# Mutating a minibinder against a sugar phosphate isomerase/epimerase

The target is a sugar phosphate isomerase/epimerase from Bacillota.

Target sequence: MQVGASSSCFFPLVTEKSLDNVLSLGFKQTEVFFNTSSELEEPFVKQLRKNTDDHGAKVLSVHPFSSALESNCIFAEYERRYDDFISLYQKHFHAAALLGAKNVVIHGSVAVQKRNMSEEFYFDRFASLVELGKKEGVNVCQENVVRFRSQSVDFLKRMRDYLGDDFHMVFDVKQAIRSGYDPFYVADEFKNEITHIHLSDNTPEVDCMPPGRGTFDFKRLFQMMNDADYKGGYVIEIYSKGYDVMNELAFSKQYLDSIKL

Starting binder sequence: MPNVLRLRSEEEHAQLYARREGDRFVVVEPGFALTRDELEEQADLILDDADEVRLELADDEADVPKEPADLPRVRDIDEARERVRGFVE

Modelled complex:
């Protein structure tokens, strides 16, 4: 199974060097995690695109640096924050288009706020983002994220019912585990709406491990998604705590490449 | 009283970088002003998911290390949380 890796695996290395490392390991699919607003400027984004094209690689998705502020700026009632933050996200959608990426990752609002807005308010604000993404040819995708409203399968089901064909999901294995779910239950429920997948390994005690270092059944996930005619990609998303990320990603790539359906 | 906070999790790419502006806190990028409660909410997202963090409190932005890896480590999350509370008061 050919998988990709996120540039975020090399944080705090700068974005262009992180991408160079992903490409140097032979990954043909990636996700670009932008780390600051200056990286959204067209000359910088076009240089990233040239690098991926030169390696015969595809950018599958874009991850914004501003996800933590979505709760108070997109999914809250202060309209001028919304207008300004929408302008920032239009830059992300345009950057995704320049990269040829089909997906942009959205976290949404935190599950517990002092001033929680209704679910209908959330879905309408999300629908507005979806319409802006369509203008750039990108899917605006809800990720399942622990401590966010999107951690809840029931919430995501109501969101799907509300948005219909406009509902797209990024499925993150570690986020499902952190949210107290069996990740296969979550993937099975949303297998027809998932357009992008974040991979990591785990044991019962530890999550966010390099694939091949834990006990997660990647073959089962790949088979489940293949049976659903999944057309998206899979990217490794792990965070270094002083580990040699180059060696771990190389190991994980070899491990996942060896999995046959 | 420090005027600048930079808080980062090693594990999640989560960062909060803000300066005090009167009774508001301006996130350095993209420049949004947050209330005290909103800043605390953002900090708690980072602190609740981390075993350790990097934390800098400074008088101005020029005194904050530019590289995230150069920020001082705080291995006691309760200590980090208390220092952040002190900043937002």
């Amino acid at each position: 199974m050919q998988v990709g890796a996120s540039s975020s695996c090399f944080f705090p290395l700068v974005t262009e060097k992180s991408l160079d490392n992903v490409l140097s390991l032979g990954f043909k699919q990636t996700e670009v995690f932008f780390n600051t607003s200056s990286e959204l400027e067209e000359p910088f984004v076009k240089q990233l695109r040239k690098n991926t094209d030169d390696h015969g690689a595809k950018v599958l998705s874009v991850h914004p640096f501003s996800s933590a502020l979505e709760s108070n700026c997109i999914f809250a009632e202060y309209e001028r924050r919304y207008d300004d933050f929408i302008s920032l996200y239009q830059k992300h959608f345009h950057a995704a288009a320049l990269l040829g990426a089909k997906n942009v990752v959205i976290h949404g609002s935190v599950a517990v706020q002092k001033r929680n807005m209704s679910e209908e308010f959330y879905f309408d604000r999300f629908a507005s983002l979806v319409e802006l993404g369509k203008k750039e040819g990108v899917n605006v995708c809800q990720e399942n994220v622990v401590r966010f409203r999107s951690q809840s399968v029931d919430f995501l089901k109501r969101m799907r019912d509300y948005l219909g064909d406009d509902f797209h999901m990024v499925f993150d294995v570690k986020q499902a585990i952190r949210s107290g779910y069996d990740p296969f239950y979550v993937a099975d429920e949303f297998k027809n709406e998932i357009t992008h997948i974040h991979l990591s390994d785990n044991t019962p005690e530890v999550d966010c491990m390099p694939p091949g270092r834990g006990t997660f059944d990647f073959k089962r996930l790949f088979q489940m998604m293949n049976d659903a005619d999944y057309k998206g990609g899979y990217v490794i998303e792990i965070y270094s705590k002083g580990y040699d990320v180059m060696n771990e990603l190389a190991f994980s790539k070899q491990y996942l490449d060896s999995i046959k359906l | 009283m420090p005027n600048v906070l930079r808080l980062r999790s090693e594990e999640e790419h989560a960062q909060l970088y803000a300066r005090r502006e009167g009774d508001r806190f301006v996130v350095v990028e993209p420049g949004f002003a947050l209330t005290r409660d909103e800043l605390e909410e953002q900090a708690d997202l980072i602190l609740d998911d981390a075993d350790e963090v990097r934390l800098e409190l400074a008088d101005d932005e020029a005194d904050v290390p530019k590289e995230p890896a150069d920020l001082p480590r705080v291995r006691d999350i309760d200590e980090a949380r208390e220092r952040v509370r002190g900043f937002v008061e």

Every structure and every effect on binding below is computed by a predictive model, not measured.

## 1. E29V, F32R and L45M

In the starting binder, loop residue E29 hydrogen-bonds to target T36 and S37. F32, on strand 4, lies against target C73, R81, D84 and F85, while L45, on helix 1, meets target V110 and F148.

Introducing E29V, F32R and L45M sharply lowers predicted affinity, so the starting design remains the running best. The model cannot place this variant reliably. Lost hydrogen bonds or repulsion between binder R32 and target R81 could be responsible, but the three effects cannot be separated.

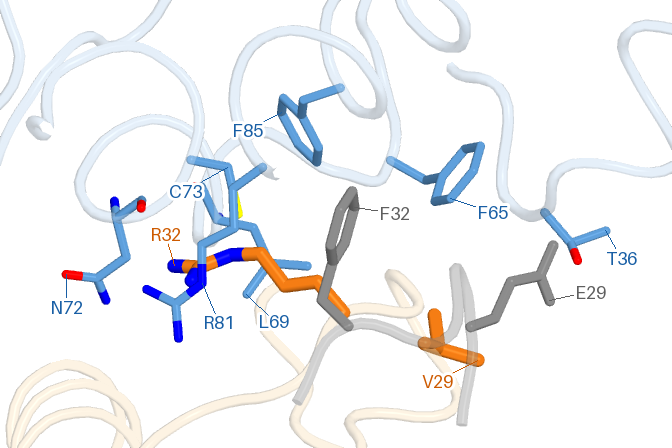
E29V and F32R overlaid on the earlier pose, with old side chains gray, new ones orange and target residues, including T36, C73 and R81, blue. Throughout, dashed lines are the polar contacts of just the one model drawn; the text counts only contacts that most of the models share.

## 2. E29D

E29D shortens the binder's acidic side chain beside target T36 and S37 by one carbon.

The mutation is predicted to stabilize the complex greatly, and this design becomes the running best. D29 hydrogen-bonds to the backbone and side chain of target S37, and binder L34 now reaches target L69. The shorter acid probably lets the surfaces settle closer while keeping a polar anchor.

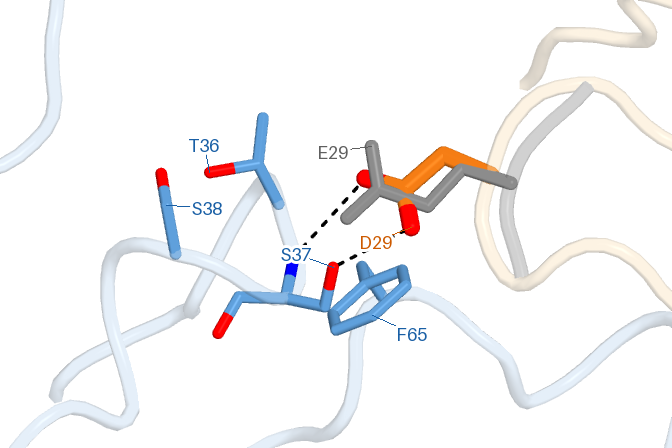
E29D with target T36, S37, S38 and F65.

## 3. E12Q

Binder loop residue E12 forms a salt bridge with target R178 and rests against Y239. E12Q keeps its size but removes its charge.

Against the running best, this variant loses on predicted affinity and is dropped. Q12 only grazes those partners, and hydrogen bonds to target N35, N72 and R147 disappear elsewhere. A neutral amide seems a poor substitute for an acid opposite this arginine.

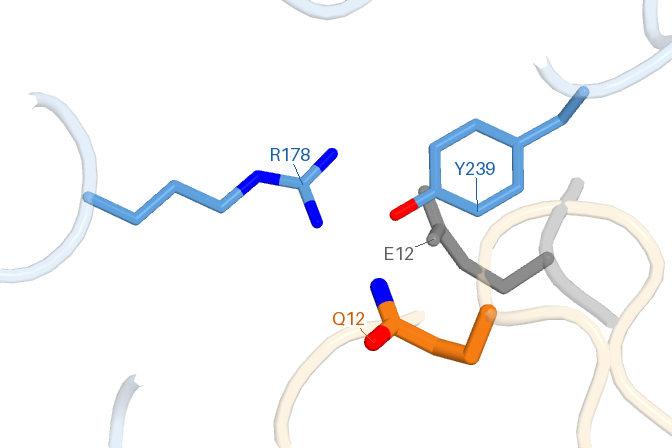
E12Q with target R178 and Y239.

## 4. D37E

D37E lengthens an acid on binder helix 1 that forms a salt bridge with target K114.

Introducing it leaves predicted affinity about the same, so D37 stays. E37 still touches K114 but no longer makes the salt bridge, which suggests that this charge pair contributes little.

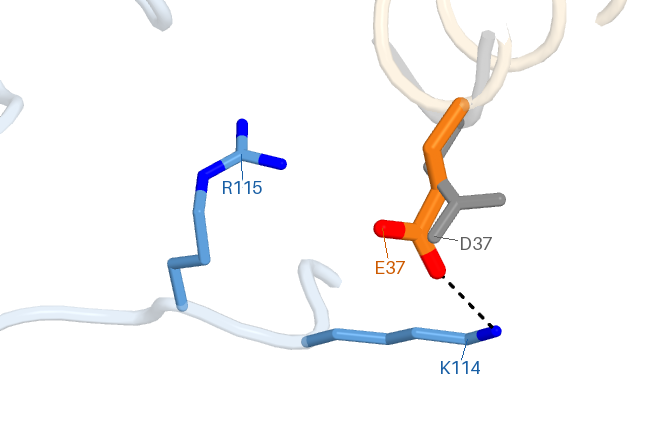
D37E with target K114 and R115.

## 5. E12V

E12V puts a short hydrophobic side chain in place of the binder glutamate that contacts target R178 and Y239.

The computed outcome is a less stable complex, and E12 is retained. V12 has no consistent contact with the target. Other contacts shift in both directions, but the loss of the R178 salt bridge, shared with E12Q, is the likely cause.

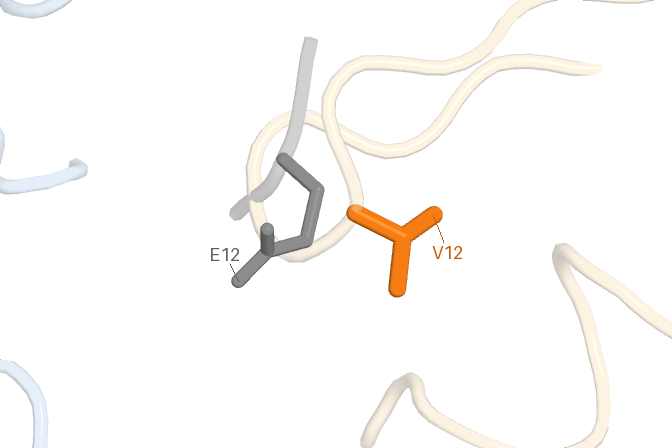
E12V, with the old binder overlaid on the new pose and no target residue near enough to draw.

## 6. D29L

Binder D29 hydrogen-bonds to target S37. D29L substitutes a nonpolar side chain of similar shape.

This variant loses heavily to the running best on predicted affinity and is discarded. No dependable binding arrangement emerges. Leucine's side chain cannot accept hydrogen bonds, which supports the idea that this loop needs a polar anchor.

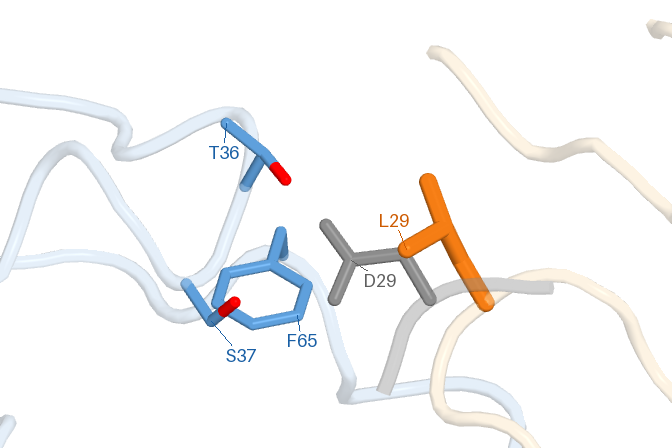
D29L with target T36, S37 and F65.

## 7. F32V

F32V removes the aromatic ring that binder strand 4 presses against target C73, R81, D84 and F85.

Introducing it raises predicted affinity, giving a new running best. V32 contacts target L69 and C73, while binder Q15, D29 and P30 gain contacts with target F11, F65 and F85, respectively. A smaller hydrophobic group apparently lets the neighboring loop fit more snugly.

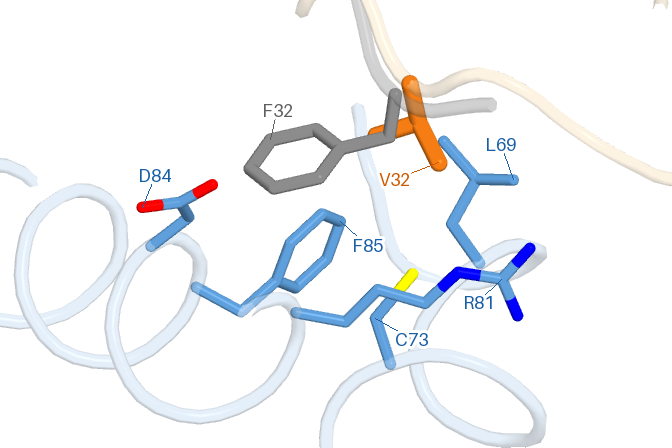
F32V with target L69, C73, R81, D84 and F85.

## 8. R8V, Q42V and R83A

Binder R8, on strand 1, lies against target F11 and P12. Q42, on helix 1, touches target A68 and L69 and hydrogen-bonds to the A68 backbone. Binder R83, on helix 2, has no regular target partner.

Together, R8V, Q42V and R83A stabilize the modelled complex, and all are carried forward. V8 keeps both contacts, V42 keeps only L69, and A83 remains off the interface. Binder E11 gains a salt bridge to target R178, although it also nears the acidic target D207. The valines may suit their nonpolar neighbors, but no single mutation can be credited.

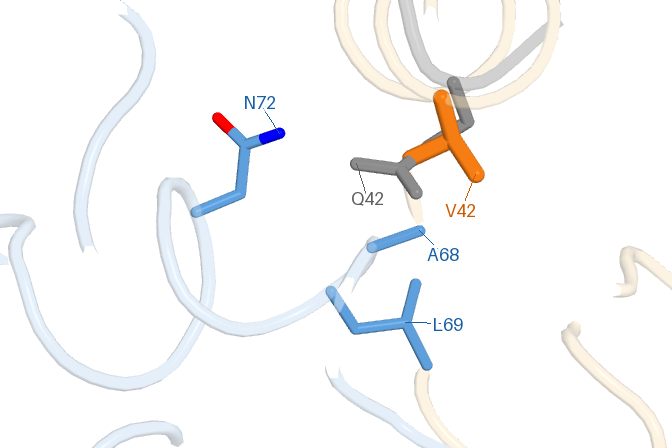
Q42V with target A68, L69 and N72.

## 9. E41Q

E41Q neutralizes a residue on binder helix 1 that hydrogen-bonds to target N72 and touches V110.

The variant ties with the running best on predicted affinity and is not adopted. Q41 preserves both interactions, so the charge appears dispensable here.

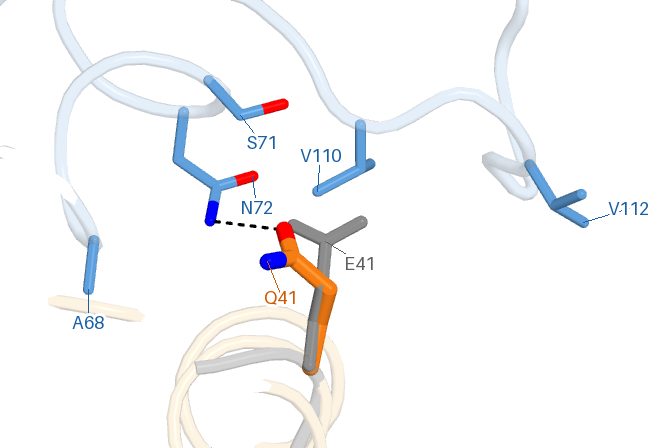
E41Q with target residues including N72 and V110.

## 10. A33E

Binder A33, on strand 4, hydrogen-bonds through its backbone to target R81. A33E gives it an acidic side chain.

Introducing this mutation keeps predicted affinity roughly level, and A33 stays. The backbone bond persists and no salt bridge to R81 forms, so the side chain probably matters little.

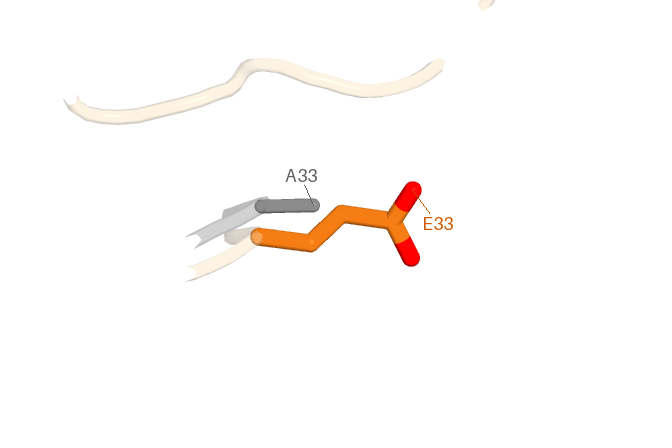
A33E, with no target residue near enough to draw.

## 11. S9Y, D29S and V42F

Binder S9, on strand 1, only brushes target F11. D29 hydrogen-bonds to target S37 and touches F65, and V42 sits against target L69.

Combining S9Y, D29S and V42F is predicted to destabilize the complex severely, so the running best stands. The model finds no convincing placement. Serine may weaken the loop's anchor, or the added rings may crowd the interface, but this design cannot distinguish these causes.

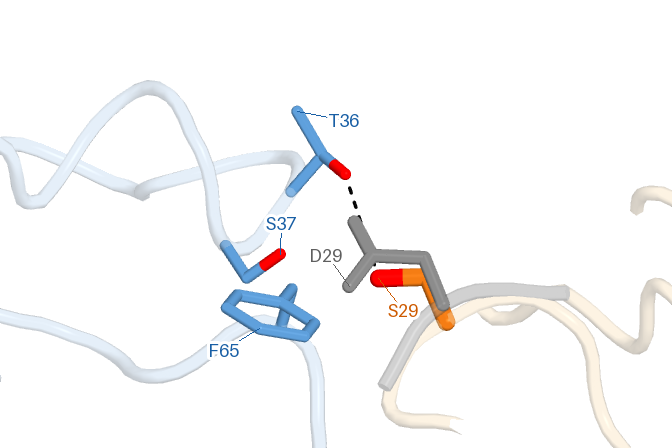
D29S with target T36, S37 and F65.

## 12. D48S

D48S replaces an acid on binder helix 1 that lies against target R147 and forms a salt bridge with it.

On predicted affinity, the variant is about even with the running best, which is kept. S48 still touches R147 and hydrogen-bonds to it, plausibly compensating for the lost charge pair.

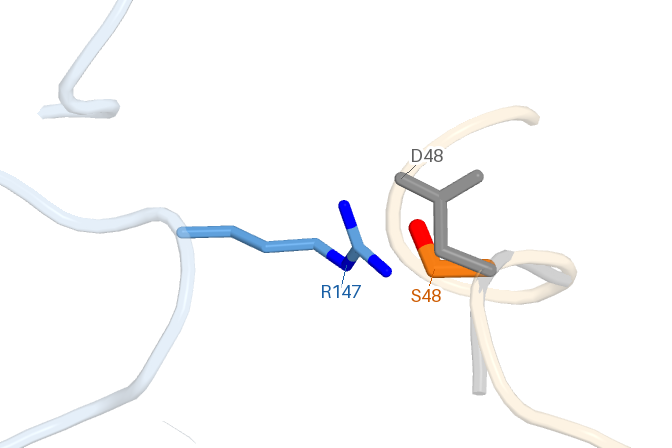
D48S with target R147.

## 13. E12M, D29A and E40D

Binder E12 pairs with target R178, D29 engages target S37 and F65, and E40, on helix 1, just reaches target K114.

Introducing E12M, D29A and E40D lowers predicted affinity, and none is kept. M12 and D40 make no lasting target contact, and A29 only skims target T36, S37 and F65. The lost salt bridge and hydrogen bonds are likely contributors. The contacts do not explain why the penalty is milder than for D29L.

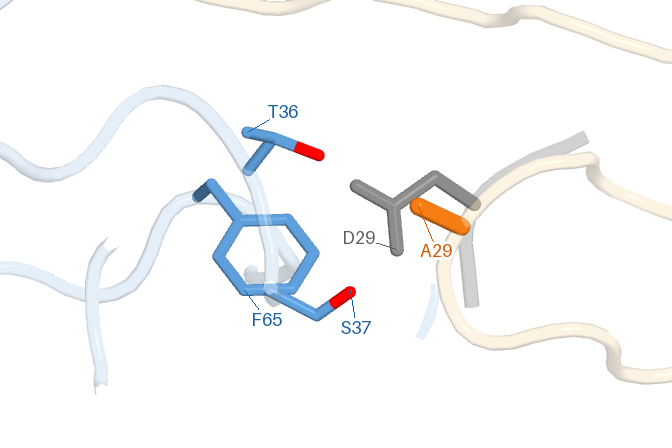
D29A with target T36, S37 and F65.

## 14. R54M

R54M removes a positive charge from binder strand 5, at a position in marginal contact with target P12.

The complex's computed stability is essentially unchanged, so R54 stays. M54 is equally peripheral, which probably explains the tolerance. Binder E12 gains hydrogen bonds to target Q175 and Y239, while binder V8 and E10 lose contact with target P12.

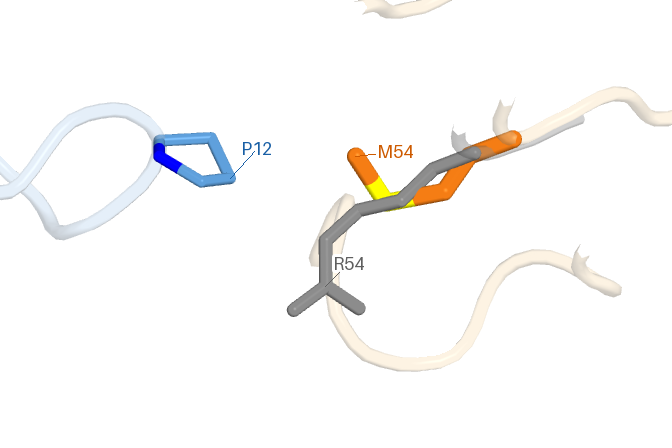
R54M with target P12.

## 15. H13P

Binder H13, on strand 2, hydrogen-bonds to the backbones of target S8 and I238 and contacts S8, F11, F33 and E237. H13P removes its hydrogen-bonding groups.

Against the running best, the variant ties on predicted affinity and is set aside. P13 nestles against target F11, F33 and Y239, while binder E11 loses its salt bridge to target R178. Contact with the aromatic rings may offset the polar losses.

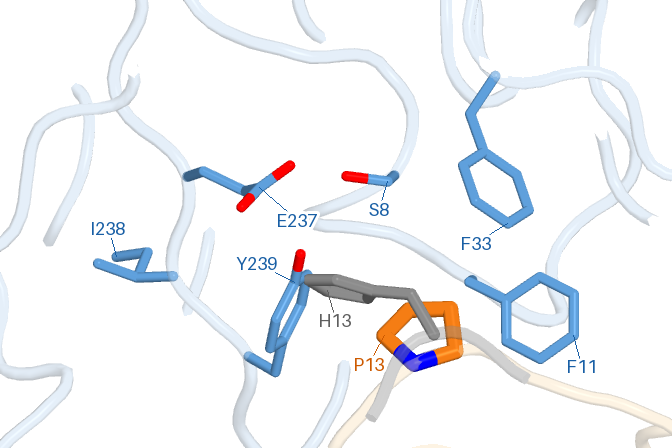
H13P with target S8, F11, F33, E237, I238 and Y239.

## 16. H13V, E38Y and V42Y

Binder H13 sits by target F11 and F33, hydrogen-bonded to nearby backbone. E38, on helix 1, touches target N72 and forms a salt bridge with R81. V42 contacts target L69.

Introducing H13V, E38Y and V42Y greatly lowers predicted affinity, leaving the running best in place. V13 retains only F11 and F33, Y38 keeps N72 but loses the salt bridge, and Y42 meets target A68 and L69. Binder E11 switches from target R178 to K241. Lost polar interactions and added bulk may both contribute, though no mutation is isolated.

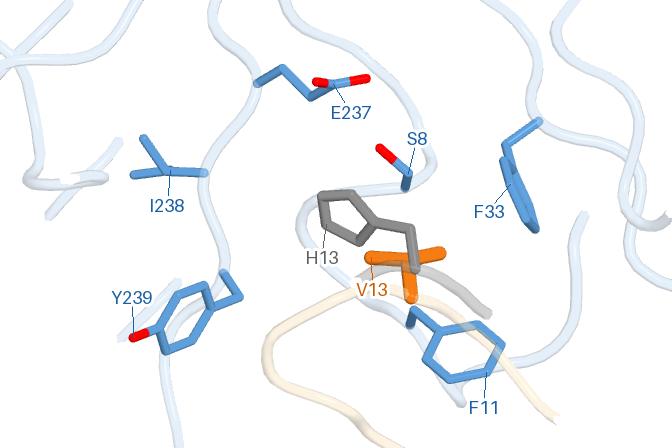
H13V with target residues including S8, F11, F33 and I238.

## The best design overall

Design 8 ranks highest, with predicted binding far better than that of the starting design. It carries R8V, E29D, F32V, Q42V and R83A.

Final sequence: MPNVLRLVSEEEHAQLYARREGDRFVVVDPGVALTRDELEEVADLILDDADEVRLELADDEADVPKEPADLPRVRDIDEAREAVRGFVE

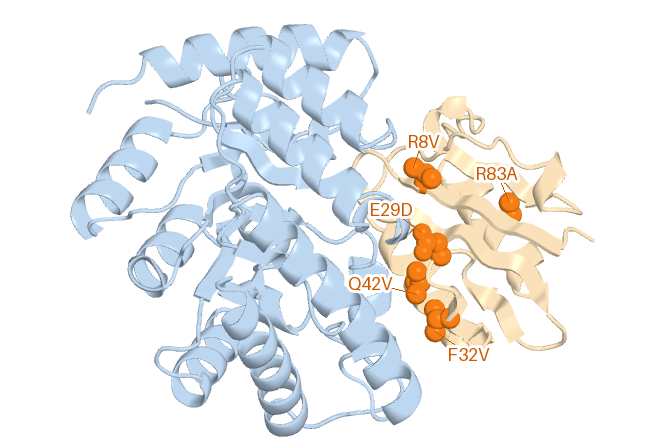
The final complex, with the target pale blue, the binder pale orange and side chains that differ from the start as orange spheres.

## What this target wants from a binder

The predictions most clearly favor aspartate at binder position 29 for hydrogen bonds to target S37, glutamate at 12 opposite target R178, and a compact hydrophobic valine at 32 beside target C73. Valines at 8 and 42, facing target F11 and L69, are favored only as part of a group of mutations.

Binder position 13 accepts histidine or proline against target F11 and F33. The target also tolerates a longer acid at 37, glutamine at 41 or serine at 48. Binder E38 and L45 supply a salt bridge and hydrophobic contact, respectively, but neither is tested alone.

The predictions argue against nonpolar residues at 29 and against removing the charge at 12. More tentatively, they disfavor arginine at 32 and aromatic rings at 38 or 42, which appear only in combinations that rank poorly.